Scientist: The target is the antitoxin Xre/MbcA/ParS-like toxin-binding domain-containing protein from Flavobacteriaceae.

Target sequence: MRKFTLSRKYFYLKYLAMTMTALMDNIPVTANPAWVIGYLNDGGFDTQHVNALKKISGANNNVLSEILGVTPKTFNAYSKDISKLKIDTKEHIILLLSLMKKGSEVFNDQEEFNEWLNSPNVFLDNKRPMEFLNTISGIKFIDSRLVAMEYGDNV

Starting minibinder sequence: DRYTGILDSLMEDLAEEDDEDELRYFRNRVRSNGANYAKAPPEQVDRFIEEVAETFGEDFAREEYELLQELRAGDVSIDEYVERLMAILARFGQ

Here is the predicted structure of the unmutated complex.
């Protein structure tokens, strides 16, 4: 029998919510290419990675769609159906989630990291760190700035 | 609690789905989570099981851990893992 009682349905949904929160545990603070390839090949990516990015970043859909190089309509569809996501877009999202995790650890606060991403930075020629996230190289560059901050450098 | 925002989103996403579509969605999430932990380092598995125990109790956590270890050892397939975990969830969700 596949019907759910109300209390059984709530139990299942709470379990699913926990697995969505635990999703970040599976994403290393520094994801290497072999890990990313294996993760994607094993079917680890689903709609919840898109939803996690939206929630953790605090960014609106226009900002995230620009970072990912897609239209807002396309980005909105990702929350329901990942069948249209190309593998490099999935990789991009995984690396952004990894960066969000690292930034939260460096700043000891997700909101403070998000504010840093959105603030003009004198060490980046007054660009916002967020402006670099549209490429894999840019993400690696911002990651290197976070590493420098862990060692006490101003960045 | 710490899951409230995600739980609200799930309730909204599934509000218009029939029971068959909801069940398929649950199975897909169980599969994805199982695939993640099938290859995860042991310390990541331990942290997940600690969260399960904290949220759902030690008995449920022990059953999930034992089943997950069978999956990691190759003693059960991912399909078997999904069906058995769904049965465990049904039993504890009464």
């Amino acid at each position: 029998m596949r019907k759910f009682t109300l209390s059984r349905k709530y139990f299942y949904l709470k379990y699913l919510a926990m697995t969505m929160t635990a999703l970040m545990d599976n994403i290393p603070v520094t994801a290497n290419p072999a890990w990313v390839i294996g993760y994607l090949n094993d079917g680890g990516f689903d709609t919840q990675h898109v939803n996690a990015l939206k929630k953790i970043s605090g960014a609106n859909n226009n900002v995230l769609s620009e970072i990912l190089g897609v239209t807002p309509k396309t980005f909105n569809a990702y929350s329901k159906d990942i069948s249209k996501l190309k593998i490099d877009t999935k990789e991009h999202i995984i690396l952004l989630l990894s960066l969000m995790k690292k930034g939260s650890e460096v700043f000891n606060d997700q909101e403070e990291f998000n504010e840093w991403l959105n603030s003009p930075n004198v060490f980046l020629d007054n660009k916002r760190p967020m402006e670099f996230l549209n490429t894999i190289s840019g993400i690696k560059f911002i990651d290197s700035r976070l590493v420098a901050m862990e060692y006490g450098d101003n960045v | 609690d710490r899951y409230t925002g995600i739980l609200d989103s799930l309730m909204e996403d599934l509000a218009e789905e029939d029971d068959e579509d909801e069940l398929r969605y649950f199975r897909n999430r169980v599969r994805s989570n199982g695939a993640n932990y099938a290859k995860a380092p042991p310390e990541q598995v331990d942290r997940f099981i600690e969260e399960v125990a904290e949220t759902f109790g030690e008995d449920f956590a022990r059953e999930e851990y034992e089943l997950l270890q069978e999956l990691r050892a190759g003693d059960v397939s991912i399909d078997e893992y999904v069906e058995r975990l769904m049965a465990i969830l049904a039993r504890f969700g009464q």

All structures and binding effects here are computed, not measured.

For the first trial, predict the consequence of the binder substitutions L7->N/K39->I for target engagement.

Colleague: Probably weaker engagement, so the starting design remains the incumbent. In the binder's first helix, L7 rests against target Y10, L13 and K14, whereas the polar asparagine only grazes A17. In helix 2, isoleucine cannot keep the salt bridge from K39 to target D42. Either loss could explain the predicted decline.

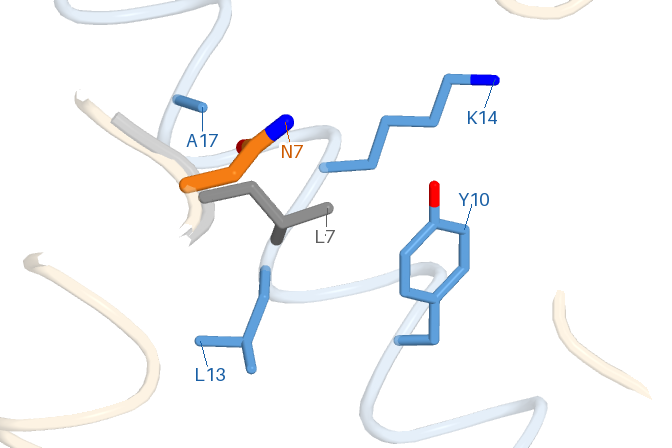
Binder L7->N beside target Y10, L13, K14 and A17, with the old side chain gray, the new one orange and target residues blue. Throughout, dashed lines are the polar contacts of just the one model drawn; the discussion ignores those that don't recur across predictions.

Scientist: With L89->M, is binding to the target tightened or loosened?

Colleague: Seemingly neither, by the prediction, and the incumbent stays. From helix 5, both leucine and methionine lie against target F11, Y12 and Y15. That aromatic patch appears to accept either nonpolar side chain.

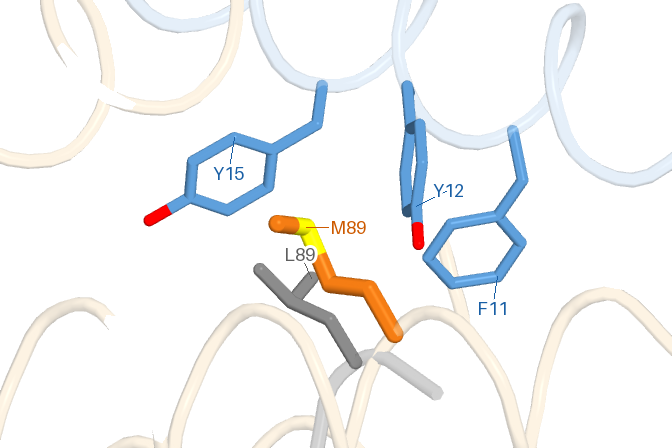
Binder L89->M with target F11, Y12 and Y15.

Scientist: Describe the binding consequence of the D13->E variant.

Colleague: Improvement, as predicted, and E13 joins the incumbent. This helix 1 residue keeps its negative charge and grows by one methylene group. Aspartate only brushes target K80, and glutamate only brushes Q48 and N51, so the contacts do not explain the gain.

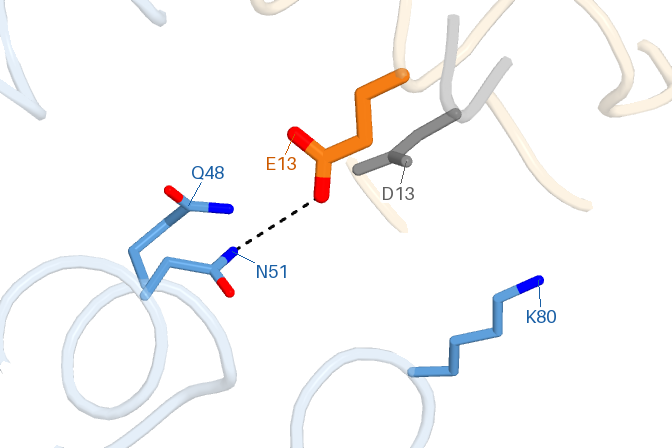
Binder D13->E with target Q48, N51 and K80.

Scientist: Could Y3->M/I6->M cost the binder some of its grip on the target?

Colleague: Yes, the modelled grip loosens, and neither is kept. Y3, in the binder's opening loop, spreads across target K14, A17, M18 and T21, while methionine reaches only M18. At binder position 6, methionine retains target M20 and T21 but loses A17. The salt bridge from binder D1 to target K14 also goes. Two flexible chains may cover this helical face less well than a ring and a branched chain.

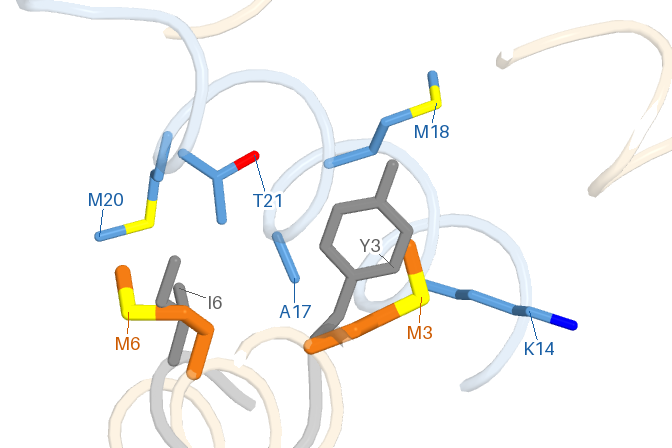
Binder Y3->M/I6->M with target K14, A17, M18, M20 and T21.

Scientist: Say we put N36->F into the binder. Gain, loss, or no real change in binding?

Colleague: A predicted gain, and F36 is carried forward. The asparagine in helix 2 touches target N26 and hydrogen-bonds to Y39. Phenylalanine gives up that bond, stays against N26 and reaches target W35, while binder S32 picks up a backbone hydrogen bond with Y39. The contact between aromatic rings plausibly outweighs what is lost.

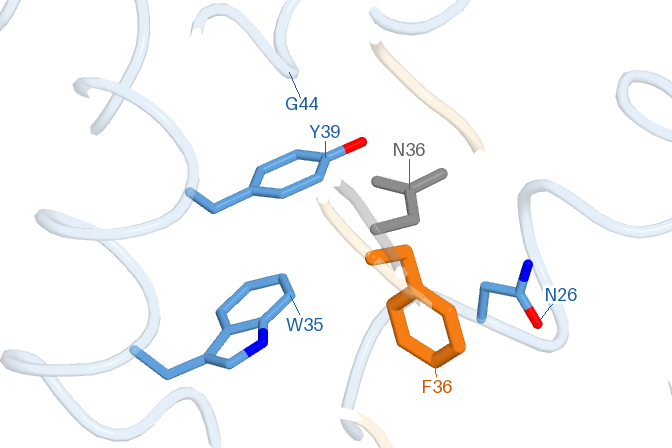
Binder N36->F with target N26, W35, Y39 and G44.

Scientist: What would you predict for target engagement with L7->G/F56->Q?

Colleague: Weaker engagement is expected, so the incumbent stands. Glycine removes the leucine's contacts with target Y10, L13, K14 and A17. In helix 3, glutamine keeps the phenylalanine's target neighbours F11, K14 and Y15 and adds hydrogen bonding to the target backbone, but loses M18. Reduced nonpolar contact may be the cause, though this trial cannot separate the two substitutions.

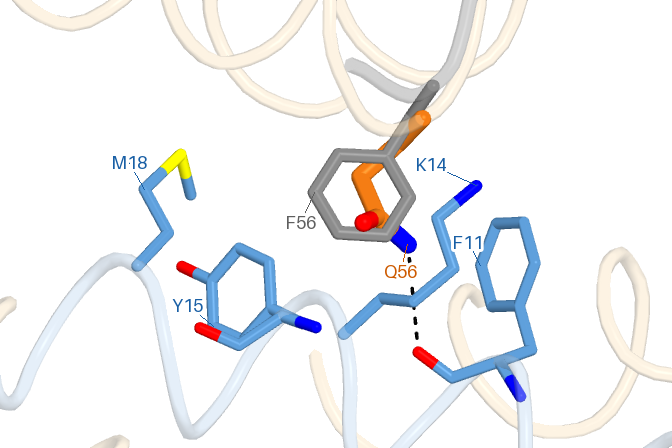
Binder F56->Q with target F11, K14, Y15 and M18.

Scientist: Does L89->A tighten binding or loosen it?

Colleague: Neither, by the look of the prediction, and L89 stays. Alanine still meets target F11 and Y12 but falls short of Y15. Since methionine is also tolerated, side-chain size seems to matter little at this position.

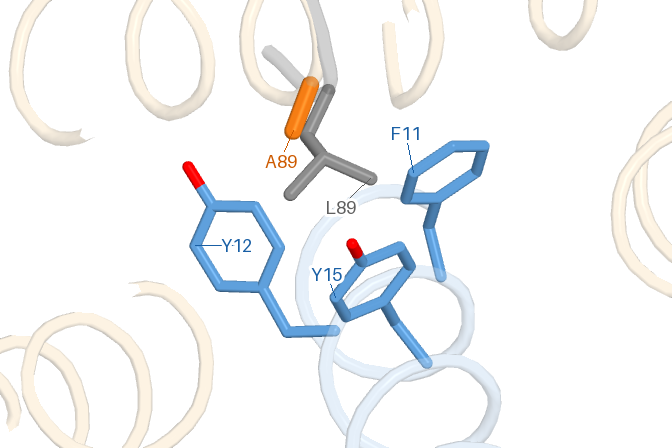
Binder L89->A with target F11, Y12 and Y15.

Scientist: What does R31->H mean for binding?

Colleague: Decline, as computed, so the incumbent keeps R31. This helix 2 arginine reaches a target loop, hydrogen-bonding to the backbone of D42 and lying against G43. Histidine scarcely reaches G43, and binder S32 loses its hydrogen bonds with target Y39. The shorter side chain probably cannot span the gap to the loop.

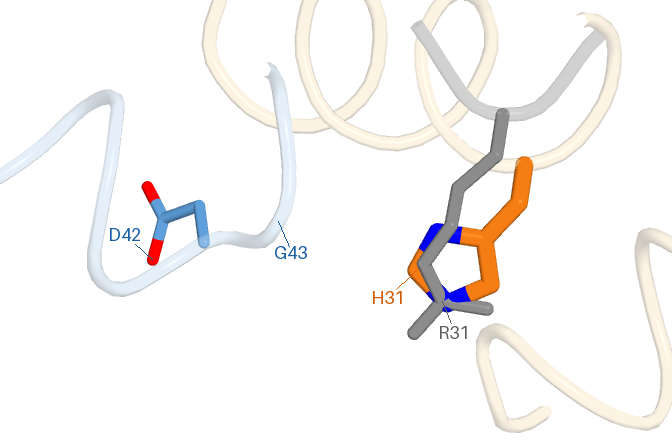
Binder R31->H with target D42 and G43.

Scientist: Could L7->G/E22->L cost the binder some of its grip?

Colleague: No, the predicted grip tightens, and both enter the incumbent. At position 22 in helix 2, a salt bridge to target K9 gives way to leucine nestling against F4, K9 and L13. Glycine again sheds the contacts of L7, only skimming target A17 and M20. The binder also shifts on the target: its Y3 moves from target K14 and A17 to M24 and I56, and its R2 gains a hydrogen bond to target S104. Since G7 also appears in a losing pair, the nonpolar contact of L22 is a tempting explanation, but no variant isolates it.

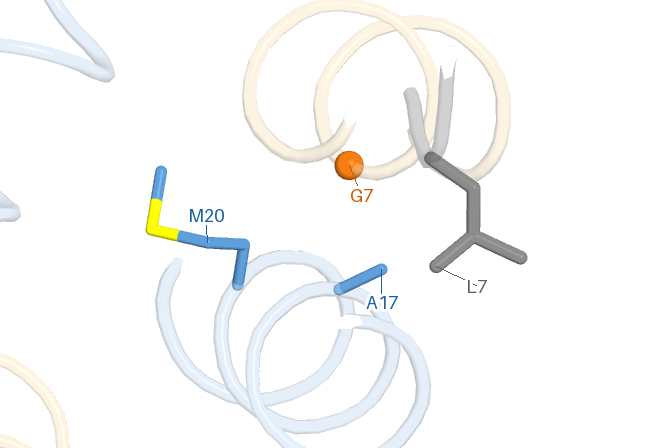
Binder L7->G with target A17 and M20, the old binder laid onto the new pose.

Scientist: Suppose the binder carries S32->N. Gain, loss, or no real change?

Colleague: A large predicted loss, so S32 stays. The serine in helix 2 fits against G44 and D46 in the target's loop. Asparagine hydrogen-bonds to D46 but leaves G44, and binder R29 loses its backbone hydrogen bond with D46. The larger amide may disturb a close fit, though these modest changes hardly explain so steep a drop.

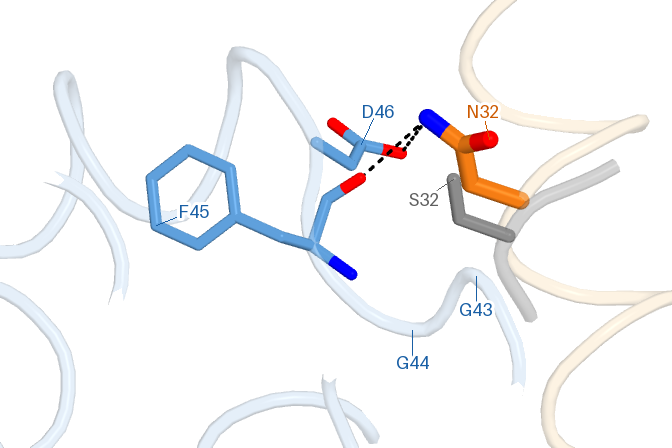
Binder S32->N with target G43, G44, F45 and D46.

Scientist: Predict how D1->S/E13->D affects target engagement.

Colleague: Stronger engagement is expected, and this becomes the incumbent. Binder D1 touches target T21 but sits near another negative charge, target D25. Serine replaces that likely repulsion with a hydrogen bond to D25. Position 13 returns to aspartate, and in the shifted pose either acid forms a salt bridge with target K55. The chemistry points toward S1, although the gain belongs to the pair.

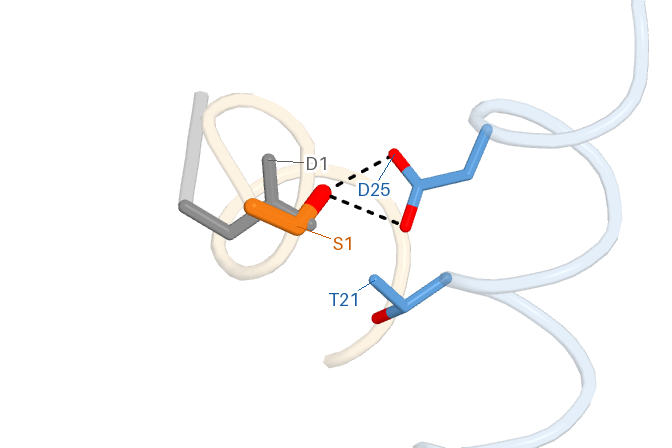
Binder D1->S with target T21 and D25.

Scientist: With E51->L/E64->V, is binding tightened or loosened?

Colleague: Loosened, according to the model, and both are set aside. Leucine in helix 3 keeps the glutamate's contact with target M18 and adds T21 and A22. In helix 4, however, E64 touches and hydrogen-bonds to target Y15, while valine makes no lasting contact. Losing the tyrosine's polar partner may cost more than the added nonpolar contact returns.

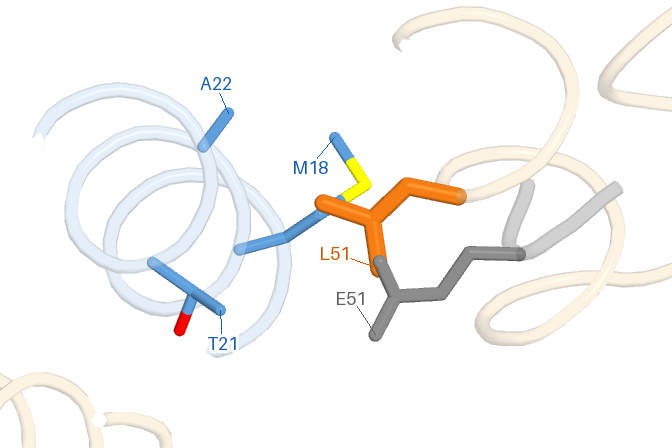
Binder E51->L with target M18, T21 and A22.

Scientist: Give me a verdict on the binding consequence of Y25->T/V52->W.

Colleague: Decline is the prediction, leaving the incumbent in place. Tyrosine and threonine at position 25 in helix 2 both make only glancing contacts. In helix 3, tryptophan keeps the valine's contact with target M18 and adds Y15, while binder L14 and A15 lose target M20 and L13, respectively. The bulky ring might unsettle the fit, but the contacts give no clear cause.

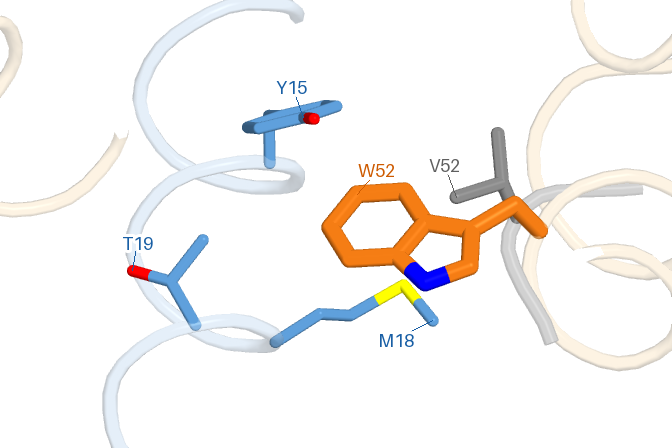
Binder V52->W with target Y15, M18 and T19.

Scientist: Might D19->L/E51->N cost the binder some grip?

Colleague: No, the computed grip stays about as before, and neither is adopted. D19 in helix 2 forms a salt bridge with target K9 and a hydrogen bond to the backbone of F4, whereas leucine simply leans on F4. Asparagine at position 51 nearly loses touch with target M18. The contacts do not show why these losses are tolerated.

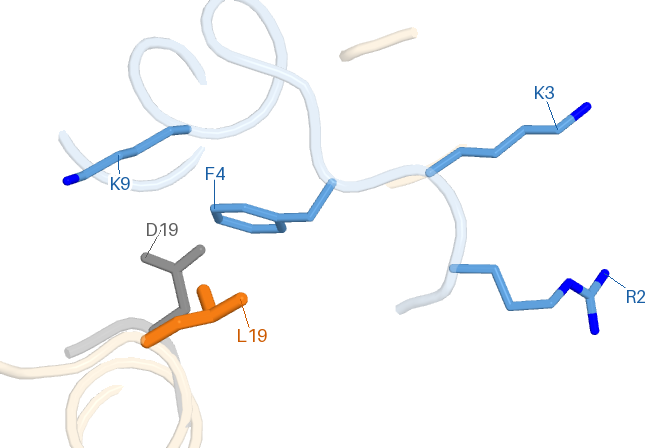
Binder D19->L with target R2, K3, F4 and K9.

Scientist: Say we introduce F56->N/E64->H. Gain, loss, or no real change?

Colleague: No real change is predicted, so the incumbent holds. Asparagine loses the phenylalanine's contacts with target K14 and M18, but stays against F11 and Y15 and hydrogen-bonds to the F11 backbone. Histidine preserves the glutamate's hydrogen bond to target Y15. Taken with the valine variant, this suggests that position 64 benefits from hydrogen bonding without needing a negative charge.

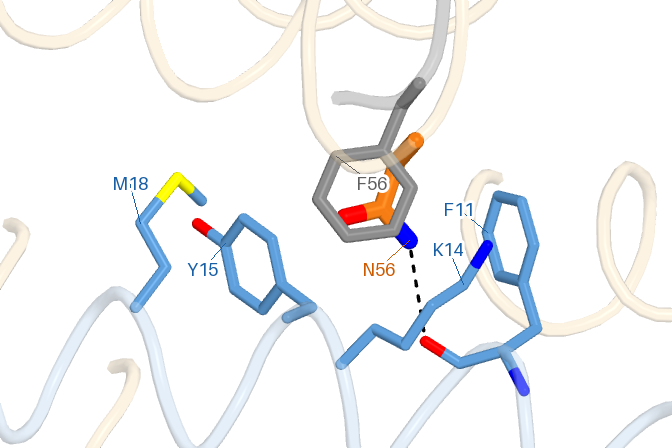
Binder F56->N with target F11, K14, Y15 and M18.

Scientist: Predict the consequence of F26->L/F56->M for target engagement.

Colleague: Probably no change in modelled engagement, and the incumbent is retained. Leucine in helix 2 keeps target Y12 and L16 but lacks the ring's reach to Y15. Methionine covers the same target residues as F56, namely F11, K14, Y15 and M18. Nonpolar bulk seems sufficient at both positions, even without a ring.

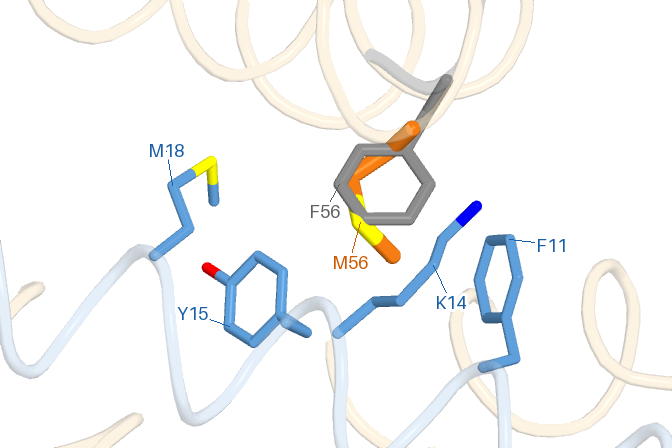
Binder F56->M with target F11, K14, Y15 and M18.

Scientist: Which design ranks best overall?

Colleague: The one carrying D1->S/L7->G/E22->L/N36->F. It is predicted to bind far better than the start, and its interface is modelled with confidence.

Its sequence: SRYTGIGDSLMEDLAEEDDEDLLRYFRNRVRSNGAFYAKAPPEQVDRFIEEVAETFGEDFAREEYELLQELRAGDVSIDEYVERLMAILARFGQ

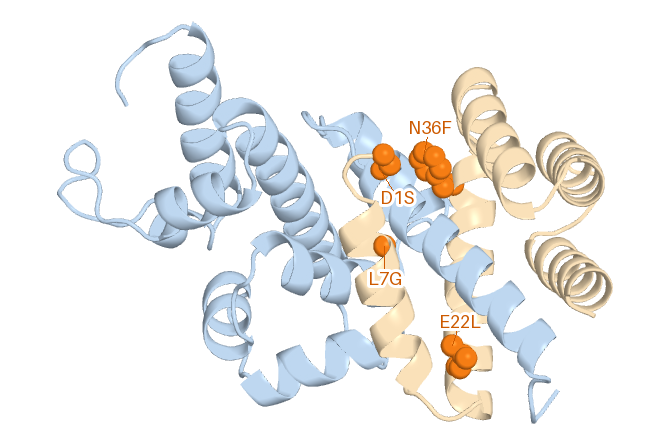
The whole final complex, with the target pale blue, the binder pale orange and the side chains that differ from the start as orange spheres.

Scientist: What does this target want from a binder?

Colleague: The predictions favor broad nonpolar cover along the target helix from F11 to M20. Binder L10, M11, L14 and F26 supply part of it, F48 and V52 meet target M18, and binder F56, F60 and L89 gather around target F11 and Y15. Positions 26, 56 and 89 tolerate smaller side chains in at least some combinations. The best design extends that cover with leucine at 22 against target F4 and L13, paired with glycine at 7, and with an aromatic ring at 36 near target N26 and Y39.

Among polar contacts, they favor a small serine at 32 against the target's G44 and D46, arginine over histidine at 31 and, less certainly, a neutral residue at 1 near target D25 and a hydrogen-bonding partner for target Y15 at 64. Binder D13 and R29 add salt bridges to target K55 and D46, respectively.

They disfavor methionines at 3 and 6 together, threonine at 25 with tryptophan at 52, and leucine at 51 with valine at 64. Removing L7 also fares poorly alongside K39->I or F56->Q. Above all, they argue against enlarging S32 to asparagine.